# Designing a minibinder against the NifU N-terminal domain-containing protein of Spirochaetota

## The chemical problem at this site

The target was the NIF system FeS cluster assembly NifU N-terminal domain-containing protein from Spirochaetota. NifU-type proteins serve as scaffolds on which iron-sulfur clusters are assembled.

Its chosen surface is chemically mixed. Phe10, Leu11, Met16, Ile36 and Ile62 offer greasy area, while Lys7, Lys29, Arg38 and Glu54 carry charge close by. Strand residues and the loop at Gly57 and Cys58 also expose polar backbone. A binder therefore has to cover the oily parts without leaving charges or backbone groups unsatisfied.

Target sequence: MKNAILKDHFLRPRGMGAAPDATHRAVAKSEVCNDIVRMTARIEDGILAEVRTEVYGCGYAIAGASLFNERARGMSADEAARLDPAGIAGGEGAIPGHHEHCVGLAHRAYLKIHADYREGK

The starting minibinder, of 88 residues, laid four strands against this surface, with a helix behind them that made no steady contact in the positions discussed here.

Starting binder sequence: GEEEGEKEFMILLAIKEGDNLKVAVRAELEDLVALIHVEINKETKEVLGAEVDEVDTEDEENLKERLEDLIEEAKELARKYLKELQAQ

This is the structural model for those sequences.
């Protein structure tokens, strides 16, 4: 892994595991690389107070989840929906094209959470 | 205490798929970081396979032996985890 941002997040992953007292949860599965992420989040007064992600997948899926968790925590739930780890990390070196989907898998899980949140679920 | 040179393991996800438990383990030994996927049959408790998905290290000396050691410990961690799950 040559991307400096993603390498840091792979070597020192943040926000792994499950969020205590989660209000929302979602699973996202990649049919391309068979990665699975399970995200739990606590949204309080429109703010993403806690977000954690469990990952069965490649190092890029772990790094993407770590990057998302770190950046999204404390943001408004609506603003966090715009955090695509692949876009954030893309300036620090090539992400192999078949791994770009893996890097964004946690963001896809969050979009499911965000949709539920917007519907009042 | 000094934790340098010690092995550290973290289960990143354990998920049921059919008759099996799939366990993703992040293993660390000094500068060596390995991502190991273990699959265990829930009924027989046998490890069906263990694969290294990612490896990061600055020192490749004896890498094969070091990885084999981490793989065996990851299998044991996954077995232990399965036993704890089934005891609940």
């Amino acid at each position: 892994m040559k991307n400096a941002i993603l390498k840091d997040h792979f070597l020192r992953p943040r926000g792994m595991g499950a969020a205590p007292d989660a209000t929302h949860r979602a699973v996202a599965k990649s049919e391309v690389c068979n990665d699975i992420v399970r995200m739990t989040a606590r949204i309080e007064d429109g703010i993403l107070a806690e977000v954690r992600t469990e990952v069965y997948g490649c190092g890029y899926a772990i790094a993407g989840a770590s990057l998302f968790n770190e950046r999204a925590r404390g943001m408004s739930a609506d603003e966090a929906a715009r955090l695509d780890p692949a876009g954030i990390a893309g300036g620090e070196g090539a992400i192999p094209g078949h791994h770009e989907h893996c890097v964004g898998l946690a963001h896809r899980a969050y979009l499911k959470i965000h949709a539920d949140y917007r519907e009042g679920k | 205490g000094e934790e340098e040179g010690e092995k550290e393991f973290m289960i990143l996800l354990a998920i049921k798929e059919g008759d099996n438990l799939k366990v993703a383990v992040r293993a660390e030994l000094e500068d060596l970081v390995a991502l190991i996927h273990v699959e265990i049959n829930k009924e027989t408790k046998e490890v069906l396979g263990a694969e290294v998905d990612e490896v990061d290290t600055e020192d490749e000396e004896n890498l094969k032996e070091r990885l084999e050691d981490l793989i065996e410990e990851a299998k044991e961690l996954a077995r232990k985890y399965l036993k704890e799950l089934q005891a609940q």

The complexes were generated by a model and the binding effects were predicted by scoring their interfaces, so nothing below was measured. Each step is compared with the parent sequence, meaning the best design up to that point.

## First strand, facing Met16 and Ile62

The first step made a single substitution, L12Y, in the binder's first strand. It was predicted to be strongly advantageous, and Tyr12 was carried forward. Leu12 had packed on the target's Met16 and Ile62; Tyr12 kept both and added Pro13. The binder's Arg26 lost its own contact with Pro13 in this model. The gain probably reflects the larger aromatic side chain covering more of this nonpolar patch.

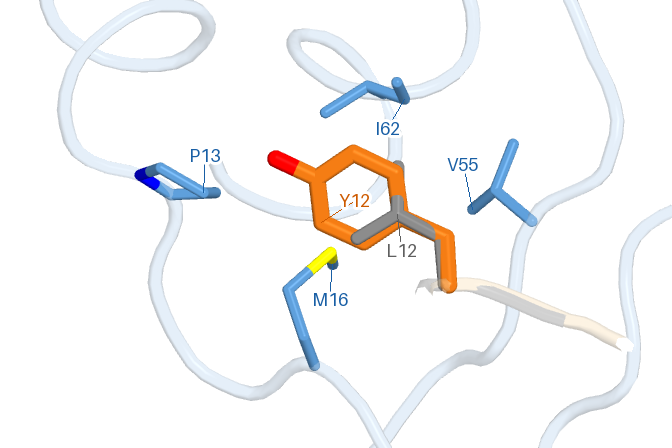
Close-up of L12Y, with the old side chain in gray, the new one in orange and target residues Pro13, Met16, Val55 and Ile62 in blue. Dashes in these pictures mark polar contacts in a single prediction; the text counts only contacts that most of the models share.

The next step combined Y12V with L35V, the latter in the third strand. Together they were expected to reduce affinity severely, so the parent sequence stood. Tyr12 had covered Pro13, Met16 and Ile62, and Leu35 had touched Cys58 and Ile62. With valine at both positions, the model could not settle on a reliable placement. Both changes removed nonpolar bulk near Ile62, a plausible cause, but their shares cannot be separated.

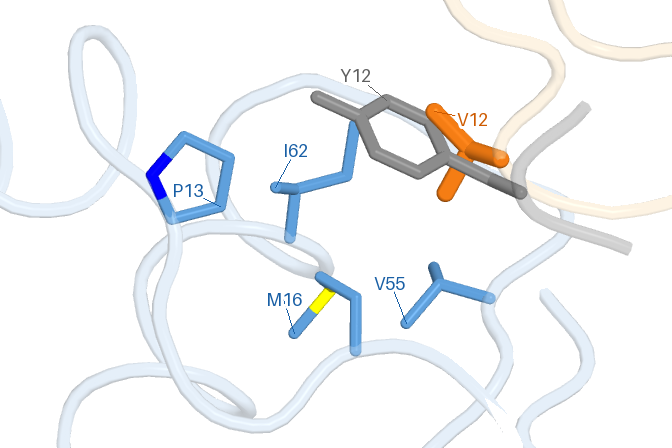
Close-up of Y12V, with target residues Pro13, Met16, Val55 and Ile62.

## Cys58 and the Val55 strand

Two acidic substitutions came next: D53E in the fourth strand and K83E in the helix. The pair was predicted to stabilize the complex, a plain rather than large improvement, and both were kept. Asp53 had packed on the target's Cys58, yet Glu53 showed no lasting contact, and residue 83 had none before or after. The contacts therefore do not explain the gain, and neither substitution can claim it.

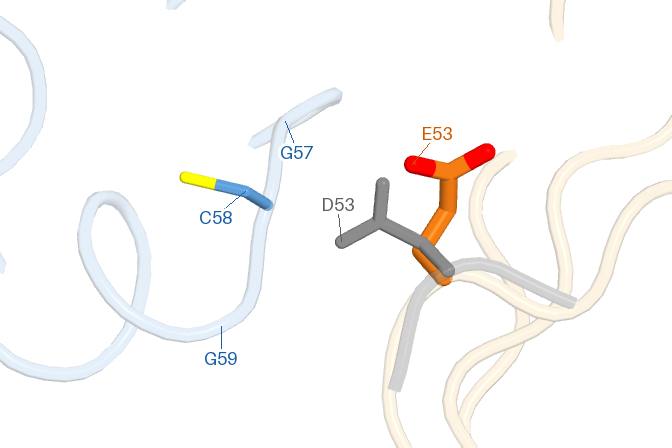
Close-up of D53E, with target residues Gly57, Cys58 and Gly59.

L13F followed, back in the first strand. The predicted effect was negative, though not drastic, and Leu13 was retained. Leu13 had packed on Ile36, Arg38, Glu54, Val55 and Tyr56 of the target. Phe13 held all of these but Ile36, and the backbone hydrogen bond between the binder's Tyr12 and the target's Val55 disappeared. Phenylalanine is perhaps too bulky to sit here without disturbing its neighbors.

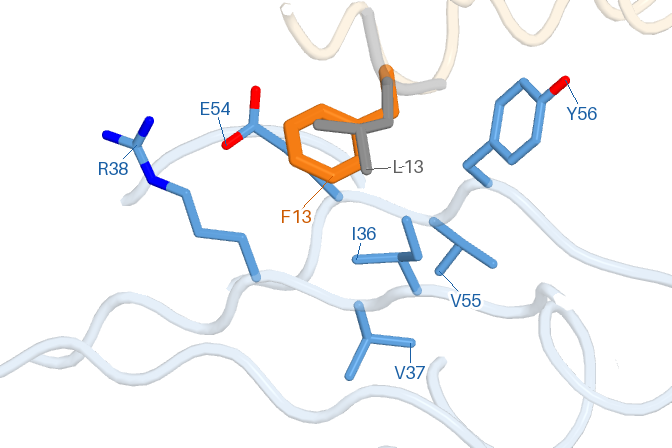
Close-up of L13F, with target residues Ile36, Val37, Arg38, Glu54, Val55 and Tyr56.

## Fourth strand, beside Phe10 and Gly59

E54R replaced an acid with a base in the fourth strand. This substitution was predicted to be highly damaging, and the parent sequence was unchanged. The binder's Glu54 had packed on the target's Phe10 and Gly59; no dependable pose emerged with Arg54. The reversal of charge may be responsible, since this side of the interface also holds the target's basic Lys7.

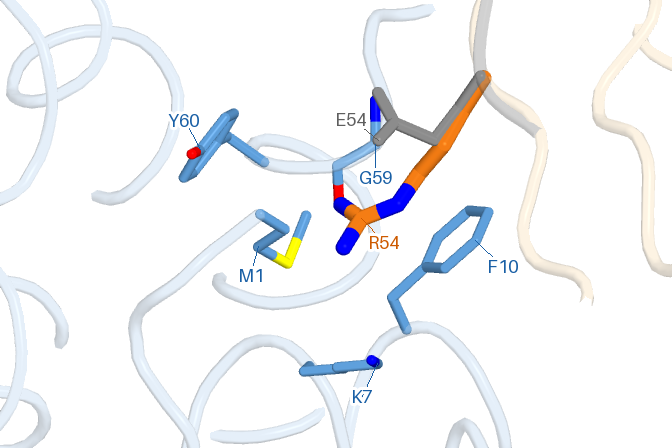
Close-up of E54R, laid onto the earlier design's pose, with target residues Met1, Lys7, Phe10, Gly59 and Tyr60.

The same position then received the other long basic residue, E54K. Again the complex was predicted to be strongly destabilized, and Glu54 stayed. Its contacts with Phe10 and Gly59 could not be confirmed for Lys54, whose placement was uncertain. That lysine and arginine fared alike supports the inference that positive charge is poorly suited here.

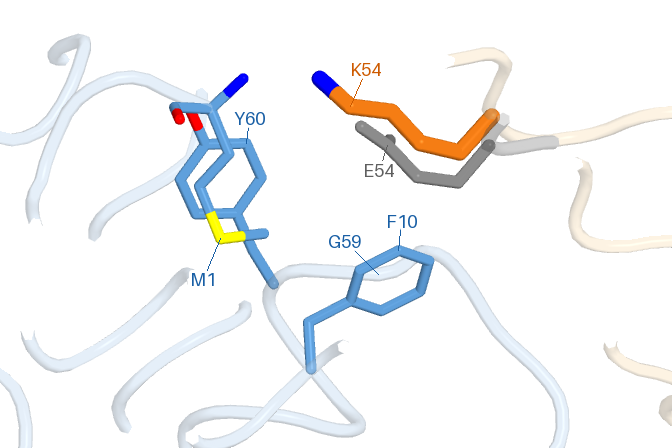
Close-up of E54K, with target residues Met1, Phe10, Gly59 and Tyr60.

## Aromatic bulk near Met16 and Phe10

Two phenylalanines were introduced together: Y12F in the first strand and V33F in the third. They were expected to reduce affinity greatly, and neither was adopted. Tyr12 had packed on Pro13, Met16 and Ile62 while its backbone bonded to that of Val55; Val33 had touched Phe10 and Leu11. The doubly changed binder was not placed convincingly. Y12F removes only a hydroxyl, whereas V33F adds considerable bulk, but this result cannot say which mattered.

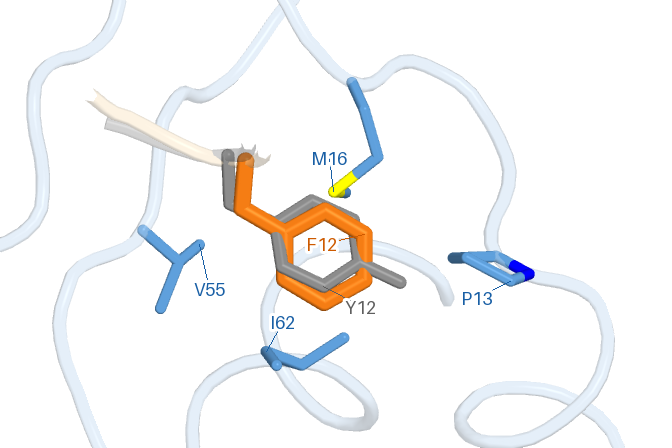
Close-up of Y12F, with target residues Pro13, Met16, Val55 and Ile62.

## Lys29 and Ile36

E17L changed a charged residue near the end of the first strand to a greasy one. The predicted effect was sharply negative, leaving the parent sequence in place. Glu17 had formed a salt bridge with the target's Lys29 and also packed on Ile36. Leu17 gave no trustworthy pose. Leucine has no charge to pair with Lys29, which likely accounts for at least part of the loss.

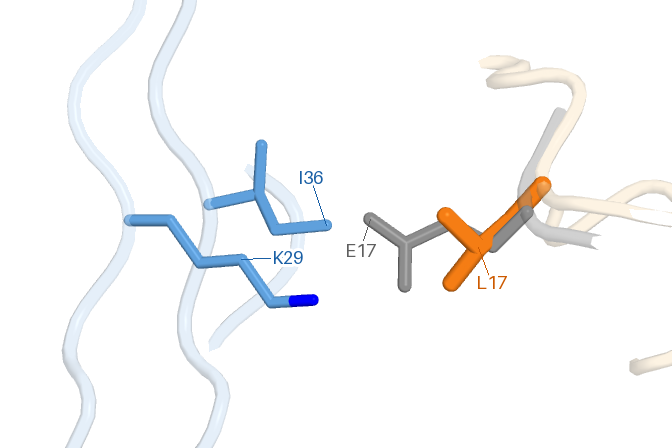
Close-up of E17L, with target residues Lys29 and Ile36.

## Tyr56 and the Gly57 backbone

A14S, in the first strand, was paired with H37Q, in the third. The combination was predicted to be severely damaging and was not carried forward. Ala14 had made only a marginal contact with the target's Arg38. His37 had done more, packing on Tyr56 and Gly57 while its side chain hydrogen-bonded to the backbone of Gly57. The model lost confidence in the pose with both changes, so the blame cannot be assigned.

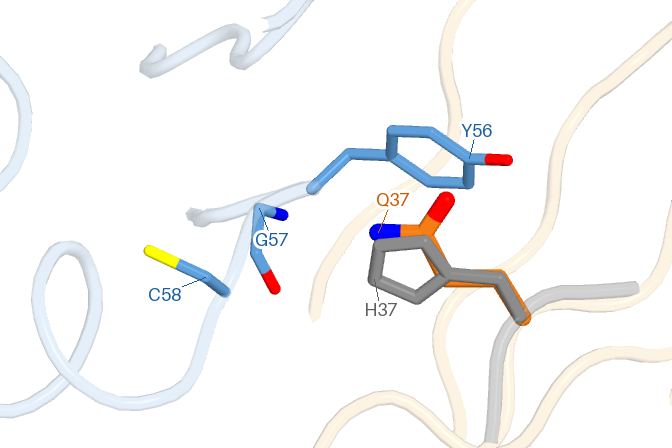
Close-up of H37Q, laid onto the earlier design's pose, with target residues Tyr56, Gly57 and Cys58.

H37A then changed the histidine alone. It too was predicted to destabilize the complex by a wide margin, and His37 remained. The same packing on Tyr56 and Gly57, and the same hydrogen bond to the Gly57 backbone, were at stake, and Ala37 was not positioned reliably. Alanine's small, nonpolar side chain can neither fill the same space nor make that hydrogen bond, a likely reason for the result.

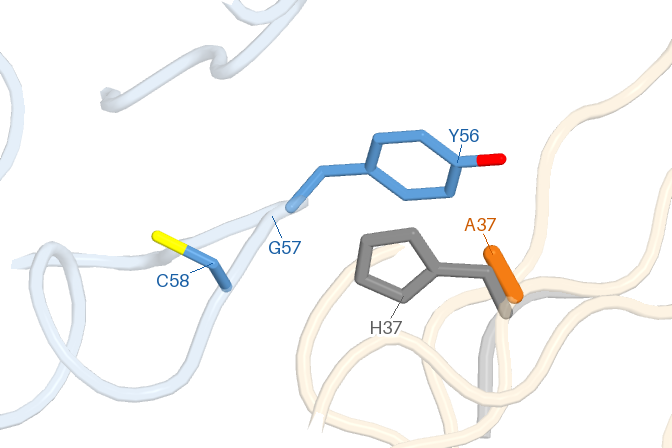
Close-up of H37A, with target residues Tyr56, Gly57 and Cys58.

## Returning to the first strand

Y12R put a positive charge at position 12. Affinity was expected to fall steeply, and Tyr12 was kept. Here the modelled pose survived: Arg12 still touched Met16 and retained the backbone hydrogen bond with Val55, but contacts with Pro13 and Ile62 were gone. A charged side chain is probably a poor substitute for an aromatic one on this largely nonpolar patch.

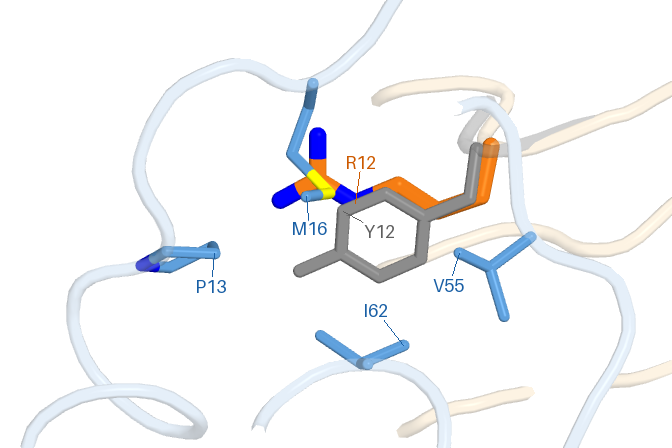
Close-up of Y12R, with target residues Pro13, Met16, Val55 and Ile62.

E17W and K22I, in the first and second strands, were made together. The pair was predicted to be very damaging and left the parent sequence unaltered. Glu17 had bridged to Lys29 and packed on Ile36, while Lys22 had packed on the target's Tyr56. Neither replacement could be placed with assurance. Losing the acid opposite Lys29 probably hurt, as E17L alone had suggested; the contribution of K22I remains unknown.

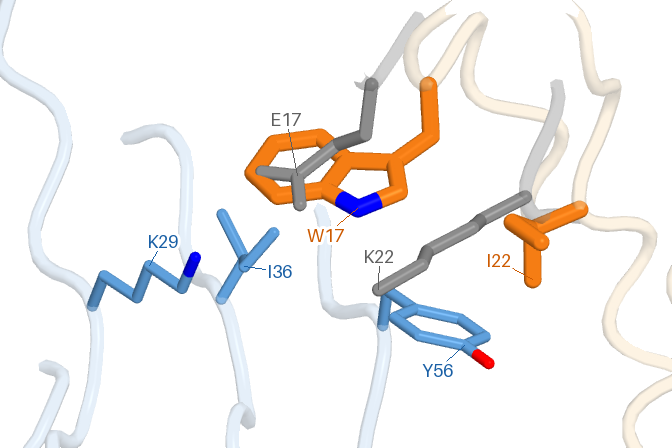
Close-up of E17W and K22I, with target residues Lys29, Ile36 and Tyr56.

The next pair was M10F, at the start of the first strand, and L85E, in the helix. It was predicted to be advantageous, again by a plain margin, and both substitutions entered the parent sequence. Met10 had only grazed the target's Met16, whereas Phe10 of the binder packed firmly on it. Meanwhile the binder's Glu54 lost its contact with Gly59. Residue 85 made no steady contact in either form. The broader aromatic side chain may have helped, but L85E was not tested separately.

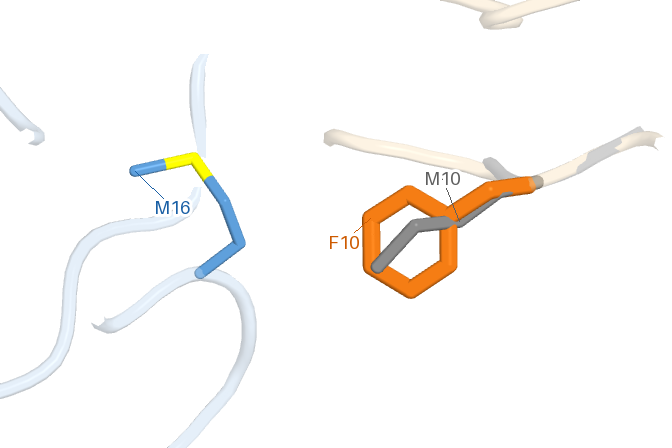
Close-up of M10F, with target residue Met16.

L13E and E17R altered two first-strand positions at once. Their joint effect was predicted to be strongly negative, and both were dropped. Leu13 had packed on Ile36, Arg38, Glu54, Val55 and Tyr56, and Glu17 had paired with Lys29 and packed on Ile36. No secure pose was found for the variant. Arg17 would bring like charge toward Lys29, a probable handicap, though L13E may have contributed as much.

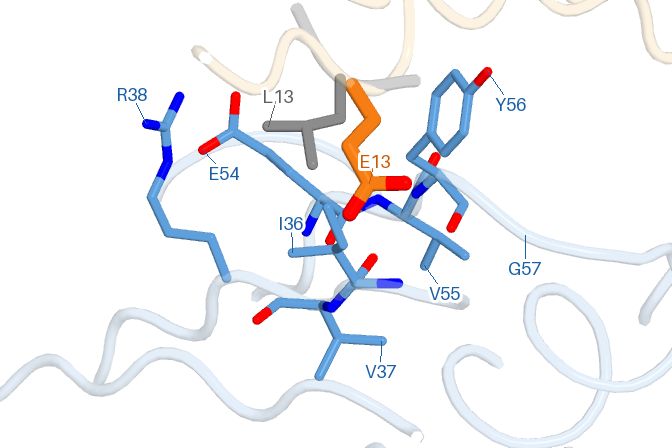
Close-up of L13E, laid onto the earlier design's pose, with target residues Ile36, Val37, Arg38, Glu54, Val55, Tyr56 and Gly57.

## Second strand, toward Tyr56

V23P placed a proline within the second strand. The complex was predicted to be heavily destabilized, so Val23 was restored. Val23 had touched the target's Tyr56 only lightly, and Pro23 left the pose unresolved. So little contact was at stake that the likelier cause is damage to the binder itself, since proline generally fits poorly within a strand.

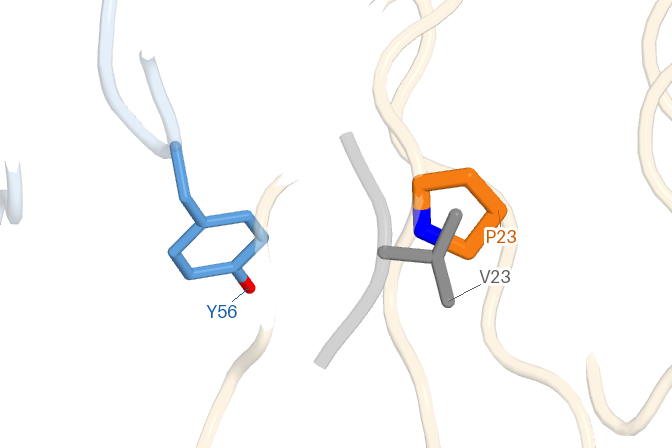
Close-up of V23P, with target residue Tyr56.

## Combined changes across the sheet

Y12I and I15W changed two residues of the first strand. Together they were expected to reduce affinity markedly, and neither was retained. Tyr12 had covered Pro13, Met16 and Ile62 and shared a backbone hydrogen bond with Val55; Ile15 had packed on Ile36. The pair produced no pose worth trusting. One position lost its aromatic ring as the other gained one, and either change could be at fault.

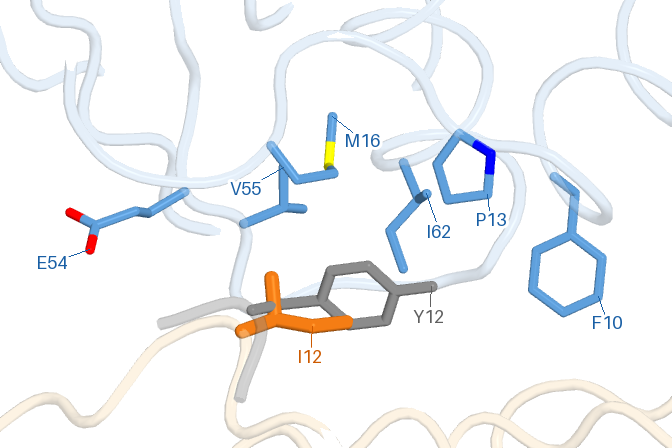
Close-up of Y12I, with target residues Phe10, Pro13, Met16, Glu54, Val55 and Ile62.

L13I was joined by R26N, in the second strand. The predicted effect was heavily negative, and the parent sequence held. Ile13 kept Glu54, Val55 and Tyr56 but lost Ile36 and Arg38. Arg26, whose side chain had hydrogen-bonded to the backbone of the target's Phe10 and Leu11 and packed on Pro13, gave way to an asparagine without steady contact. Ile15 gained Tyr56, but Glu17 lost its packing on Ile36 and Tyr12 its backbone bond to Val55. Asparagine's shorter side chain may explain the contacts lost at position 26, though not the whole outcome.

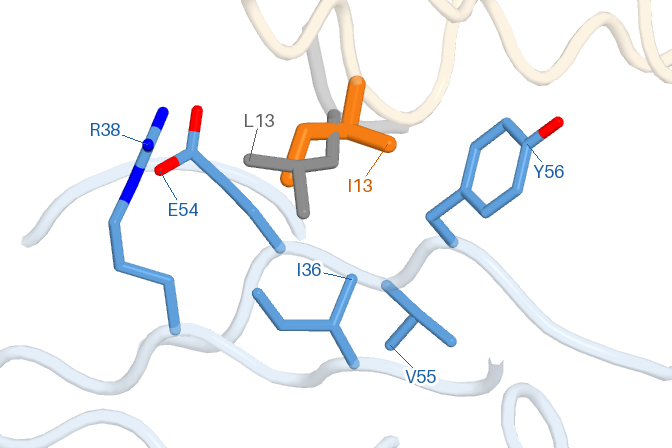
Close-up of L13I, with target residues Ile36, Arg38, Glu54, Val55 and Tyr56.

Y12V returned, this time beside H37L. The two were predicted to be profoundly damaging, and both were rejected. At stake were Tyr12's packing on Pro13, Met16 and Ile62 with its Val55 backbone bond, and His37's packing on Tyr56 and Gly57 with its hydrogen bond to the Gly57 backbone. The variant's pose was not credible. Leucine cannot supply that side-chain hydrogen bond, a likely contributor alongside the smaller residue at 12.

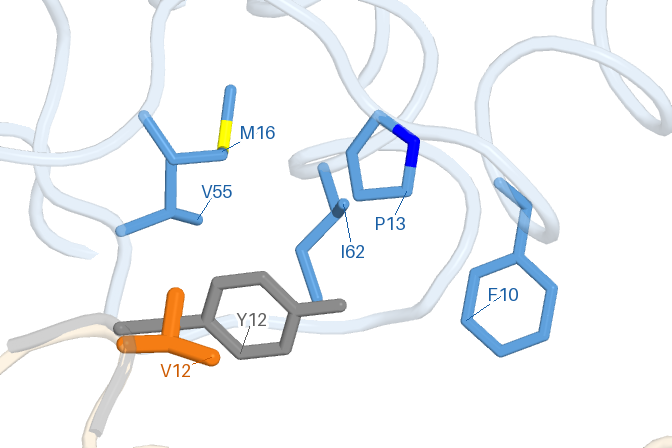
Close-up of Y12V, laid onto the earlier design's pose, with target residues Phe10, Pro13, Met16, Val55 and Ile62.

R26Q and L35V paired a second-strand change with one in the third. The predicted effect was again strongly negative, and neither was kept. Arg26 had held the backbone of Phe10 and Leu11 and packed on Pro13; Leu35 had packed on Phe10, Cys58 and Ile62. Neither new residue was modelled with confidence. Gln26 lacks arginine's charge and Val35 is smaller than leucine, but the damage cannot be divided between them.

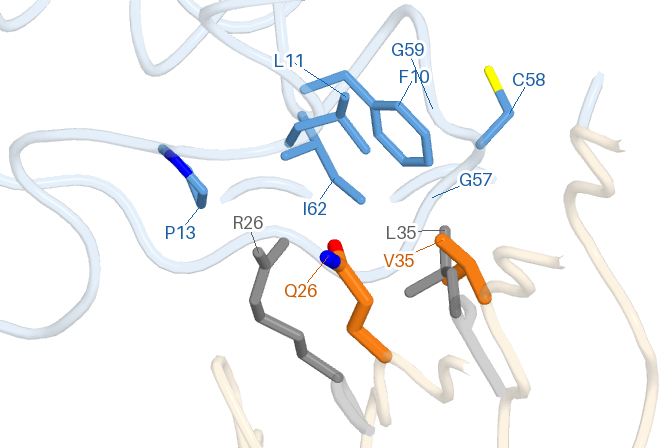
Close-up of L35V and R26Q, with target residues Phe10, Leu11, Pro13, Gly57, Cys58, Gly59 and Ile62.

## The best design and what this target wants

The overall best design carried M10F, L12Y, D53E, K83E and L85E, and its predicted improvement over the starting binder was large.

Final binder sequence: GEEEGEKEFFIYLAIKEGDNLKVAVRAELEDLVALIHVEINKETKEVLGAEVEEVDTEDEENLKERLEDLIEEAKELARKYLEEEQAQ

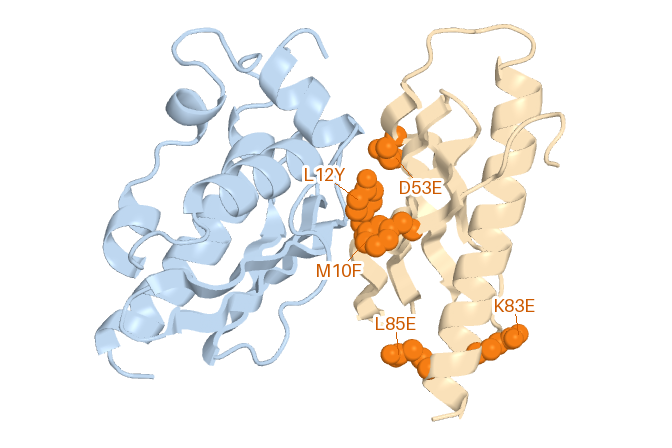
The whole final complex, with the target in pale blue, the binder in pale orange and side chains that differ from the start shown as orange spheres.

The predictions favor a broad aromatic residue at binder position 12, against Pro13, Met16 and Ile62. Tyrosine beat leucine and arginine in single substitutions; valine, isoleucine and phenylalanine failed only in company, so their own effects are uncertain. Phenylalanine at position 10 looks useful against Met16, with the caveat that it arrived with L85E.

Position 13 favors leucine: phenylalanine alone was moderately worse, while isoleucine and glutamate appeared only in damaging pairs. Position 17 favors glutamate opposite Lys29, as the leucine result shows most directly. Position 37 favors histidine, which packs on Tyr56 and reaches the Gly57 backbone; alanine alone was predicted to be very damaging. At position 54 the acid should stay, since both basic replacements fared badly.

Arg26 and Leu35 also look worth keeping, the first for the backbone of Phe10 and Leu11, the second for Phe10, Cys58 and Ile62, although both were tested only in combinations. The same doubt covers changes at Val33, Ile15 and Lys22. Asp56, which pairs with Lys7, was never varied.

What to avoid, on these predictions, is charge on the Met16 patch, basic residues at position 54, loss of the acid facing Lys29, and proline in the second strand. The gains that came with D53E, K83E and L85E remain unexplained by contacts, so they are better treated as leads to test singly than as rules.